# Reading a minibinder's interface with FlgN

The target is the flagellar biosynthesis protein FlgN from Anaeromyxobacter.

Target sequence: MDLEKALETAGRLRDALAAEVENARGERQLLRKLDTGGLFARAAQRSTFLAEVARIERSLAVSLSRAAGTLGMTEVTLERLRERAPRQGQALTQVMADIRALAGALQEIDRLNLQLAGRALACVRGYVEALQPKPRAYDRHGTRAEAPVLAMVSSKG

Starting minibinder: MKKKKSKIKKELKELIIEFFLQQSKIDRRLTSYILKQFAEGTPVNVYEKPYKEDIDDKELKELEKKLEKLEKKLFKIYKKIKKK

Structure prediction before any mutation:
Amino acid sequence: MDLEKALETAGRLRDALAAEVENARGERQLLRKLDTGGLFARAAQRSTFLAEVARIERSLAVSLSRAAGTLGMTEVTLERLRERAPRQGQALTQVMADIRALAGALQEIDRLNLQLAGRALACVRGYVEALQPKPRAYDRHGTRAEAPVLAMVSSKG
Amino acid sequence: MKKKKSKIKKELKELIIEFFLQQSKIDRRLTSYILKQFAEGTPVNVYEKPYKEDIDDKELKELEKKLEKLEKKLFKIYKKIKKK
């Protein structure tokens, strides 16, 4: 009952993340074309996504807390849930694995899109035509953009 | 007349892209805080929003201040376009 609600709620989070991954993939075209109306709408879309995720996480925490109480658990882990409710615990384990993978994908896409947004801004300002990585040896780790960065730029993501 | 319209158009484009960039930095940082609870397969945490005022994240605070400045600039350009 409460565990089934938790499973349903986790599925909604997975689905929201999957949709946002696709939205984030579409960002490259907006940035490449300097589609400012699209970029403004995209920023609003991301804000809506974050609000939805926060709401879903709160609902998930409530459902899991109630399920823990019903199952007599003081600490809720996926392993213990699989022991007490094997079918639902296994299903939740799979959904959580999917969420983790999608979250990782979203973070990687966002990292690449931030690089593209920085280059788009430089282009609009007229500072660089070909956004070549310059030695910014003084970022947090002093890491310079090596040859792989140039290859990544030409890949068109 | 054309020079002024072209300058405003360029300025608006620049500000929208810069606003998108700054909001994306903030959102990525917030997403990281939110999604950490699902890292390593840990199933249950009481979610606490990392964007609350009691979070001591200097870099996030600086990004938020920059976003506020950009919002004010966008509002000023919007008023110029809507004048009369």

All structures and binding effects described here are computed predictions, not measurements.

## Along the binder's first helix

Trial 1 changes the starting binder by I17S+F19L+L21Y. I17 packs against target A120, L121 and V124, F19 against target F40, and L21 against target A117 and G118. According to the prediction, the variant binds far worse than the start, which remains the working design. No reliable pose emerges. Serine may leave a hydrophobic patch uncovered, or tyrosine may crowd the target helix.

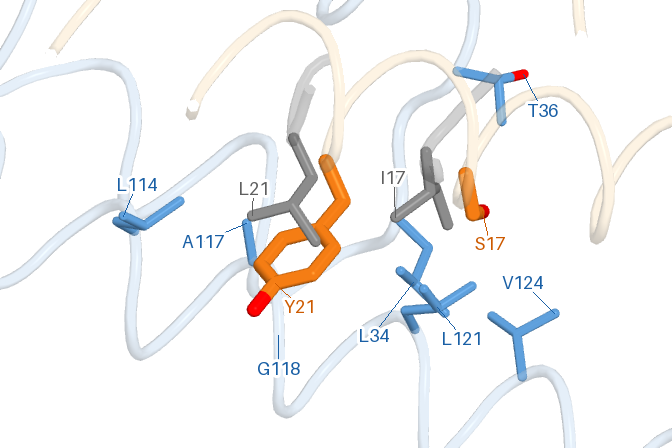
I17S and L21Y near target A117, G118, L121 and V124, with old side chains gray, new ones orange and target residues blue. Dashes in these pictures mark polar contacts in a single prediction; the description keeps to bonds found in a majority of the models.

Trial 2 makes K10L+S32R+K80E. K10 grazes target V124 and R125, S32 grazes target Q107, and K80 has no steady partner. Predicted affinity is roughly preserved, and the changes are dropped. The pose shifts: L10 meets target Y127 and V128 and R32 rests on target Q107, but binder F20 leaves target A117. Gains and losses may cancel.

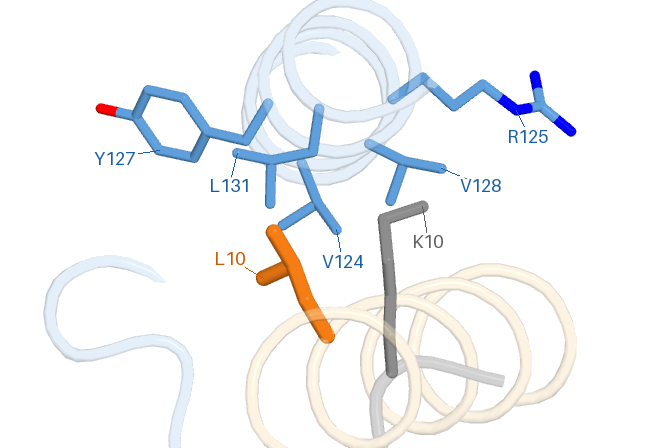
K10L beside target V124, R125, Y127 and V128.

Trial 3 makes I16R+E18K+F19H. I16 touches target T36 and F40, E18 forms a salt bridge with target R125, and F19 lies against target F40. The binder is expected to show about the same affinity, so the working design stands. R16 keeps both partners, H19 only brushes F40, and K18 brings positive charge near R125. The contacts do not explain why this is tolerated.

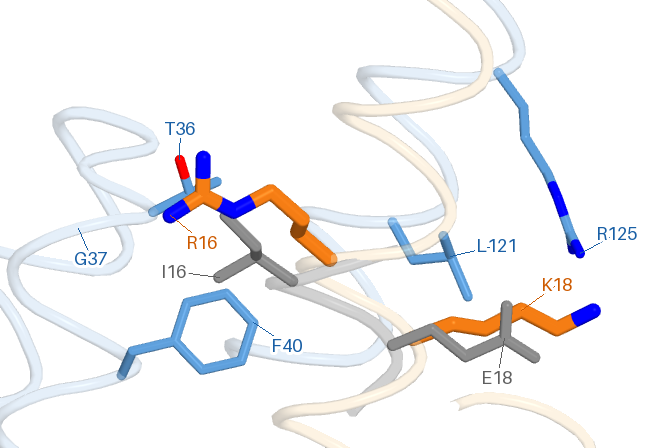
I16R and E18K with target T36, F40, L121 and R125.

Trial 4 makes R28H+S32L+G41S. R28 packs against target D110 and R111, while S32 and G41 only skim target Q107 and R100, respectively. Binding probably deteriorates sharply, and the variant is set aside. The model cannot place it confidently. Histidine lacks arginine's reach and dependable charge, which may matter beside D110, though either other change could contribute.

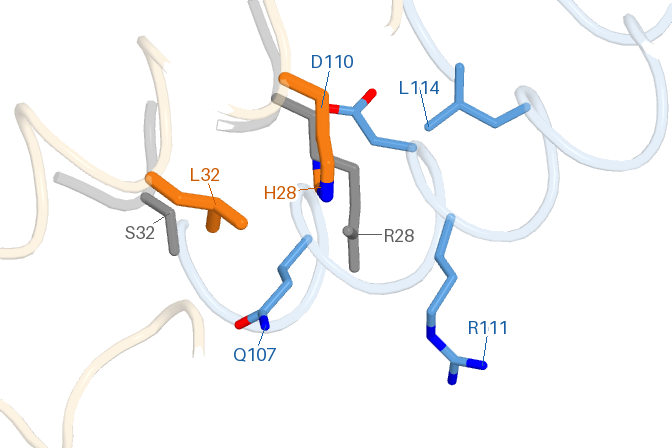
R28H and S32L near target Q107, D110 and R111.

Trial 5 makes K10L+S32N, at the positions lightly touching target V124, R125 and Q107. According to the structural model, this increases binding, and the variant becomes the working design. L10 packs against target V124, Y127 and V128, and N32 hydrogen-bonds to target Q107. Leucine suits that hydrophobic patch, but it brought no net gain in trial 2, so its companions evidently matter.

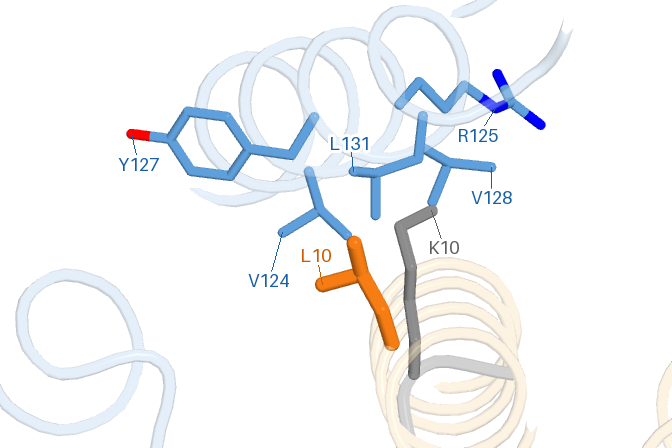
K10L among target V124, Y127, V128 and L131.

Trial 6 makes K13M+I17F+P43L. K13 touches target T36, I17 sits against target L34, A120 and L121, and P43 grazes target V76. The variant is predicted to bind worse than the working design and is not kept. Yet all three new side chains touch more: F17 adds target L31, L39 and V124, and L43 reaches target L64, L78 and M96. Meanwhile binder L10 loses target V128. Extra bulk may disturb neighbouring packing, so more contact need not mean better fit.

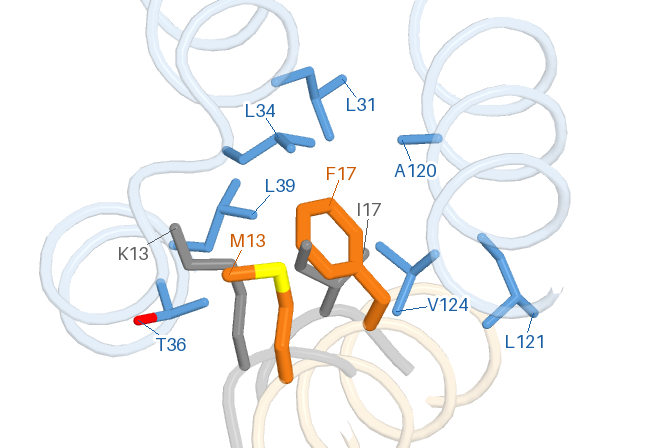
I17F and K13M near target L31, T36, L39, L121 and V124.

## The middle of the interface

Trial 7 makes K25D+I34V. K25 lies on target L114, and I34 on target V53. Modelled affinity falls steeply, and the working design stays. No dependable pose is found. Both replacements are shorter and may give up hydrophobic contact, since even lysine offers a nonpolar stem for packing.

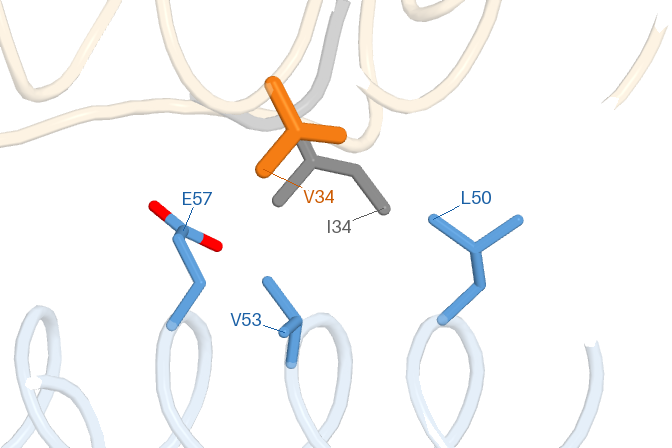
I34V near target L50, V53 and E57.

Trial 8 makes F20Y+L21S+G41L. F20 nestles among target E27, L31, L39, R42 and A117. L21 touches target L114 and A117, and G41 brushes target R100. The binder is expected to show a large loss in affinity, so the changes are discarded. Its position is uncertain. Tyrosine may bury a hydroxyl unfavourably, serine removes hydrophobic surface, and leucine may strain the loop.

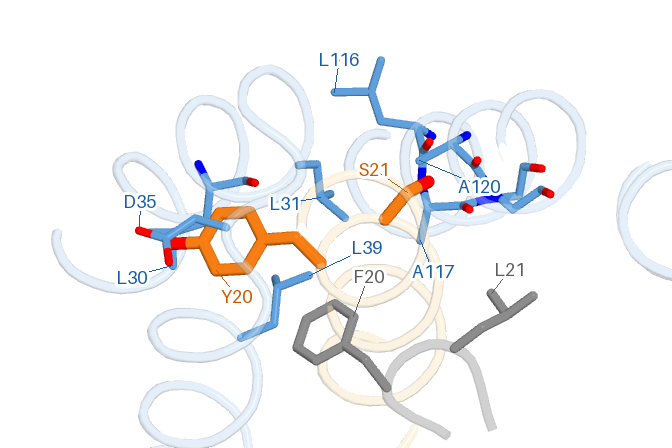
F20Y and L21S near target L31, L39, A117 and L121, with the variant laid onto the earlier design's pose.

## The binder's N-terminus and nearby turns

Trial 9 makes K7L+K13A. K7 just reaches target Q132, and K13 rests on target T36. Binding probably persists about unchanged, and neither change is adopted. L7 packs against target V128, L131 and Q132, whereas A13 makes only faint contact. One new patch may offset the weakening of another.

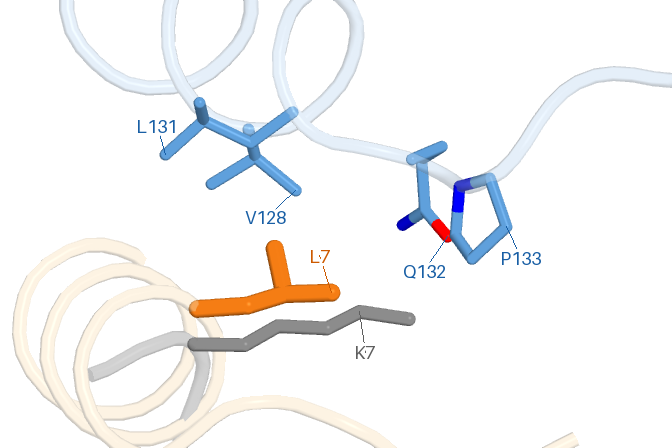
K7L beside target V128, L131 and Q132.

Trial 10 makes K7L+S24R+P50L. K7 grazes target Q132, S24 grazes target E27 and L114, and P50 has no steady contact. According to the structural model, binding increases, and this becomes the working design. L7 packs as in trial 9, and L50 has no lasting partner. R24 forms salt bridges with target E27 and D110, which plausibly outweigh repulsion from target R42 and R46, although its contribution is not isolated.

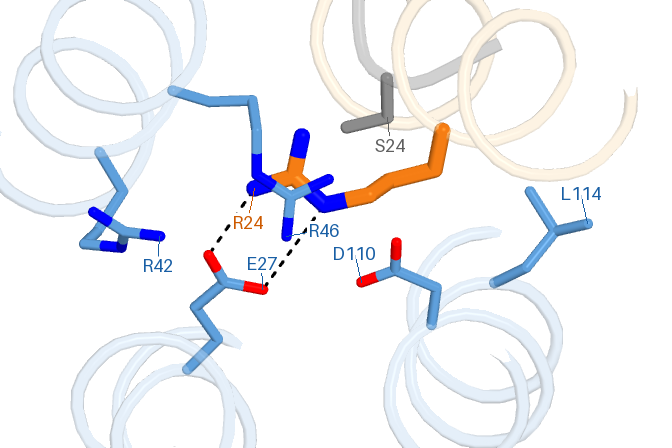
S24R among target E27, R42, R46 and D110.

Trial 11 makes L7F+L21M. L7 covers target V128, L131 and Q132, and L21 covers target L114 and A117. According to the prediction, the variant binds much like the working design, which is retained. F7 loses target L131, while M21 adds target G118 and L121. Both sites seem to accept some variation in hydrophobic shape.

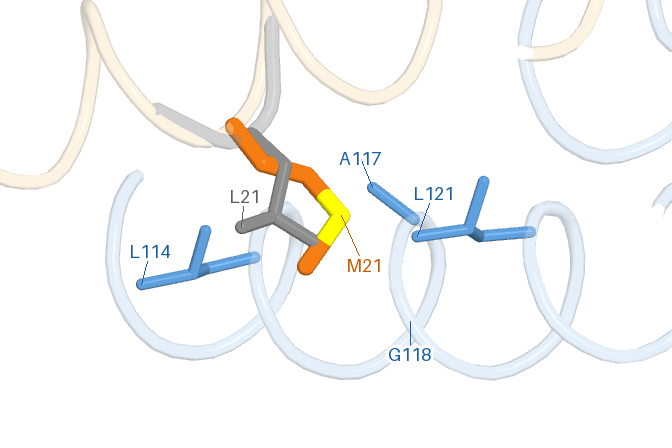
L21M against target L114, A117, G118 and L121.

Trial 12 makes L7Q+E18F+F19M. L7 lies on target V128, L131 and Q132, E18 pairs with target R125, and F19 now touches target A43. Computed affinity drops heavily, and the variant is dropped. No trustworthy pose results. The missing salt bridge is an incomplete explanation, since trial 3 tolerated its loss. Polarity at 7 or bulk at 18 may contribute.

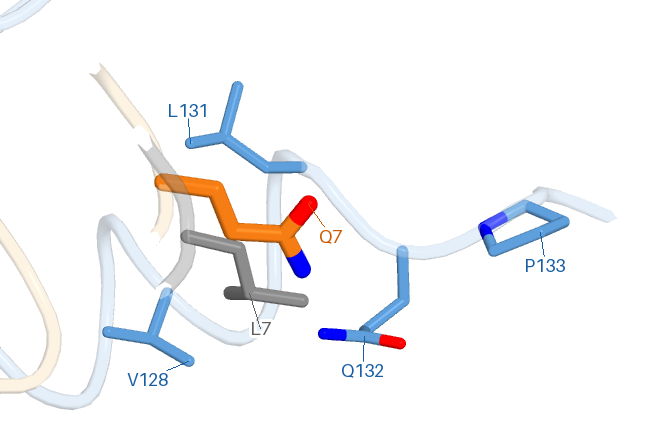
L7Q near target V128, L131 and Q132.

## Packing along the central stretch

Trial 13 makes I16Y+K25F+L35Q. I16 contacts target T36 and F40, K25 target L114, and L35 target A103 and G104. The binder is expected to lose much of its affinity, so the working design holds. The model settles on no clear arrangement. The rings may be too bulky, and polar glutamine may suit the small alanine and glycine surface poorly.

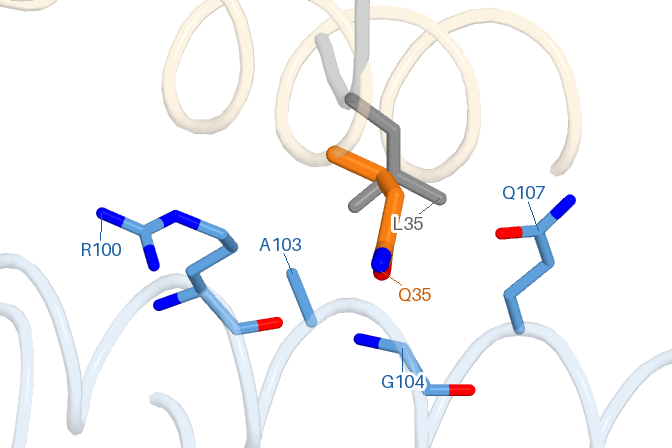
L35Q near target R100, A103, G104 and Q107.

Trial 14 makes S6K+L21I+Q23H. S6 has no steady partner, and L21 touches target L114 and A117. Q23 packs against target A43 and R46 and hydrogen-bonds to target S47 and the A43 backbone. Binding probably improves, and all three changes enter the working design. H23 preserves those interactions, I21 adds target L121, and K6 brushes target L131. Fuller packing that keeps both hydrogen bonds may explain the gain.

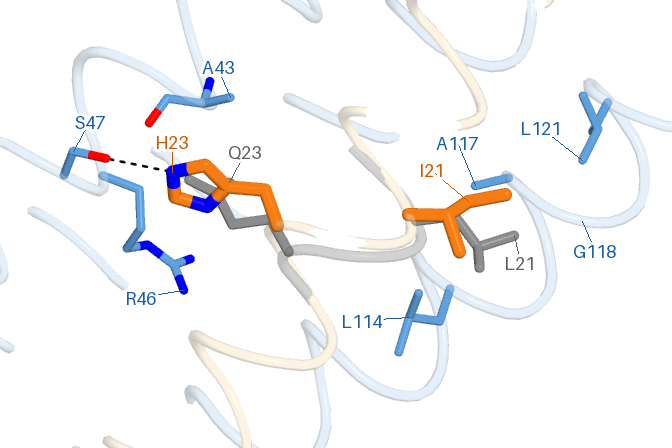
Q23H and L21I with target A43, S47, L114, A117 and L121.

Trial 15 makes I16R+D27A+L30E. I16 packs against target T36 and F40, D27 forms a salt bridge with target R46, and L30 skims target L50. According to the structural model, binding decreases, and the changes are not kept. R16 trades target F40 for G37, A27 cannot form the bridge, and E30 lies against hydrophobic L50. Each could carry a cost.

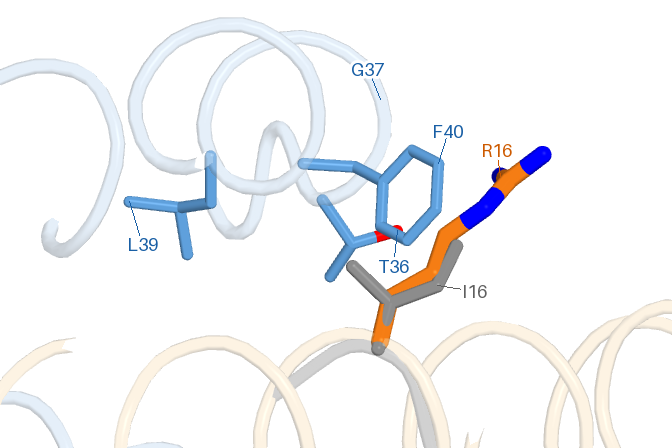
I16R near target T36, G37 and F40.

Trial 16 makes I16R+L30E+F75Y. I16 and L30 start with the same partners, and F75 has no steady target contact. This variant is predicted to bind worse too, leaving the working design in place. R16 keeps target F40, E30 loses contact, and binder H23 loses its hydrogen bond to the target A43 backbone. With D27 intact, suspicion falls on the shared changes, especially L30E, because I16R was tolerated in trial 3's different background.

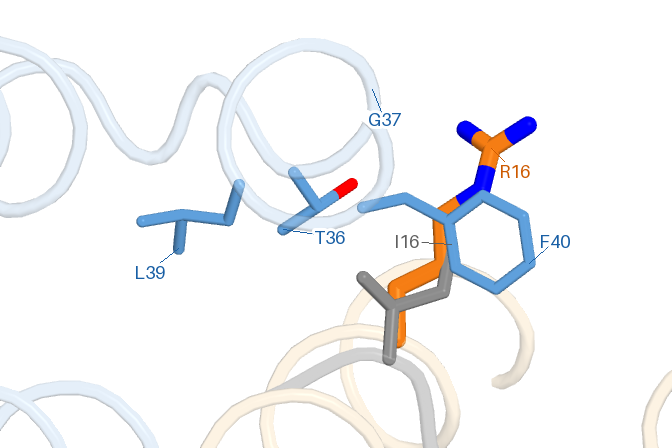
I16R beside target T36, G37, L39 and F40.

## Around the binder's loop

Trial 17 makes F38I+P43G+K49D. F38 packs among target L13, M96, I99 and R100, while P43 and K49 lack steady contacts. Predicted affinity slips, and the working design is unchanged. I38 leaves that pocket for target E57, G43 grazes target V76 and T77, and D49 forms a salt bridge with target R100. The new bridge apparently cannot repay the lost aromatic packing or a more flexible loop.

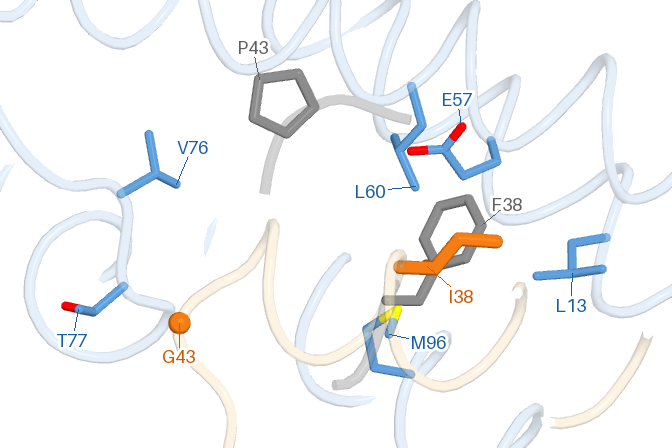
F38I and P43G near target L13, E57, V76 and M96, with the old binder laid onto the new pose.

Trial 18 makes E18K+V44S. E18 touches target L121 and pairs with target R125, and V44 lightly touches target E57 and A61. The binder is expected to show a large loss in affinity, and the variant is set aside. K18 faces R125 with like charge, S44 grazes target V76, and binder I16 and K25 lose target F40 and L114, respectively. Repulsion is plausible, but trial 3 tolerated E18K, so V44S or the altered background probably matters too.

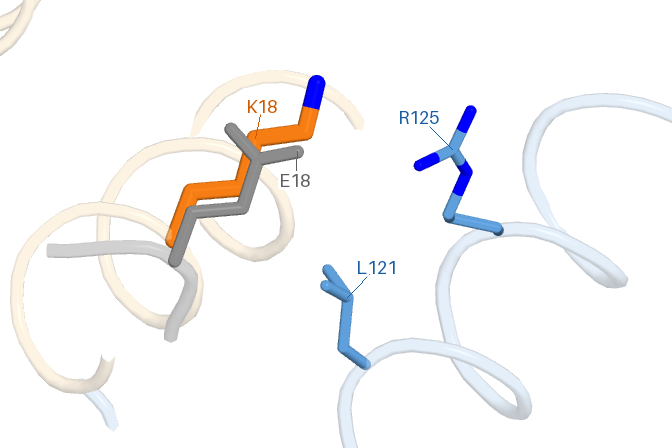
E18K beside target L121 and R125.

## What FlgN wants from a binder

The best design comes from trial 14 and carries S6K+K7L+K10L+L21I+Q23H+S24R+S32N+P50L. It is predicted to bind far better than the start, with a confidently modelled interface.

Final sequence: MKKKKKLIKLELKELIIEFFIQHRKIDRRLTNYILKQFAEGTPVNVYEKLYKEDIDDKELKELEKKLEKLEKKLFKIYKKIKKK

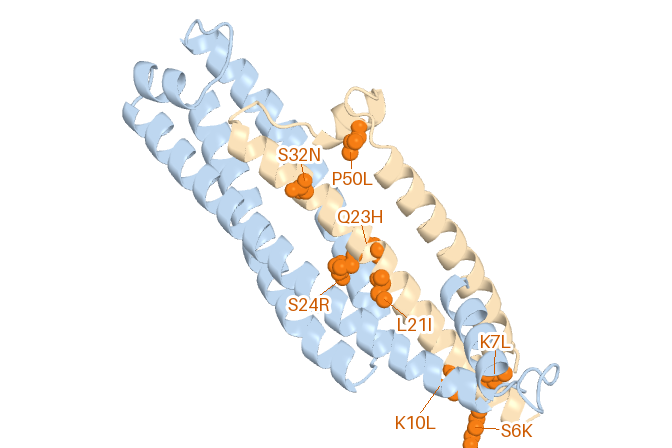
The final complex, with the target pale blue, the binder pale orange and side chains that differ from the start as orange spheres.

The predictions favor a hydrophobic stripe along the binder's first helix, though grouped changes make each preference an inference. Binder L7 and L10 cover the target from Y127 to Q132, and I17 and I21 cover it from L114 to V124. Binder I16 and F19 meet target F40, and F20 sits against target L31 and L39. Further along, binder I34 rests on target V53, L35 on target A103 and G104, and F38 among target L13, M96 and I99.

Between these patches, the predictions favor matched polar partners: binder E14 and E18 with target R125, R24 with target E27, and D27 with target R46. Binder H23 hydrogen-bonds to target A43 and S47, and R28 to target Q107.

They argue against serine at binder positions 17, 21 or 44, glutamate at 30, and shorter side chains at 25, 28, 34 or 38. They also give no support to larger rings at 16, 17 or 21 simply to add contact.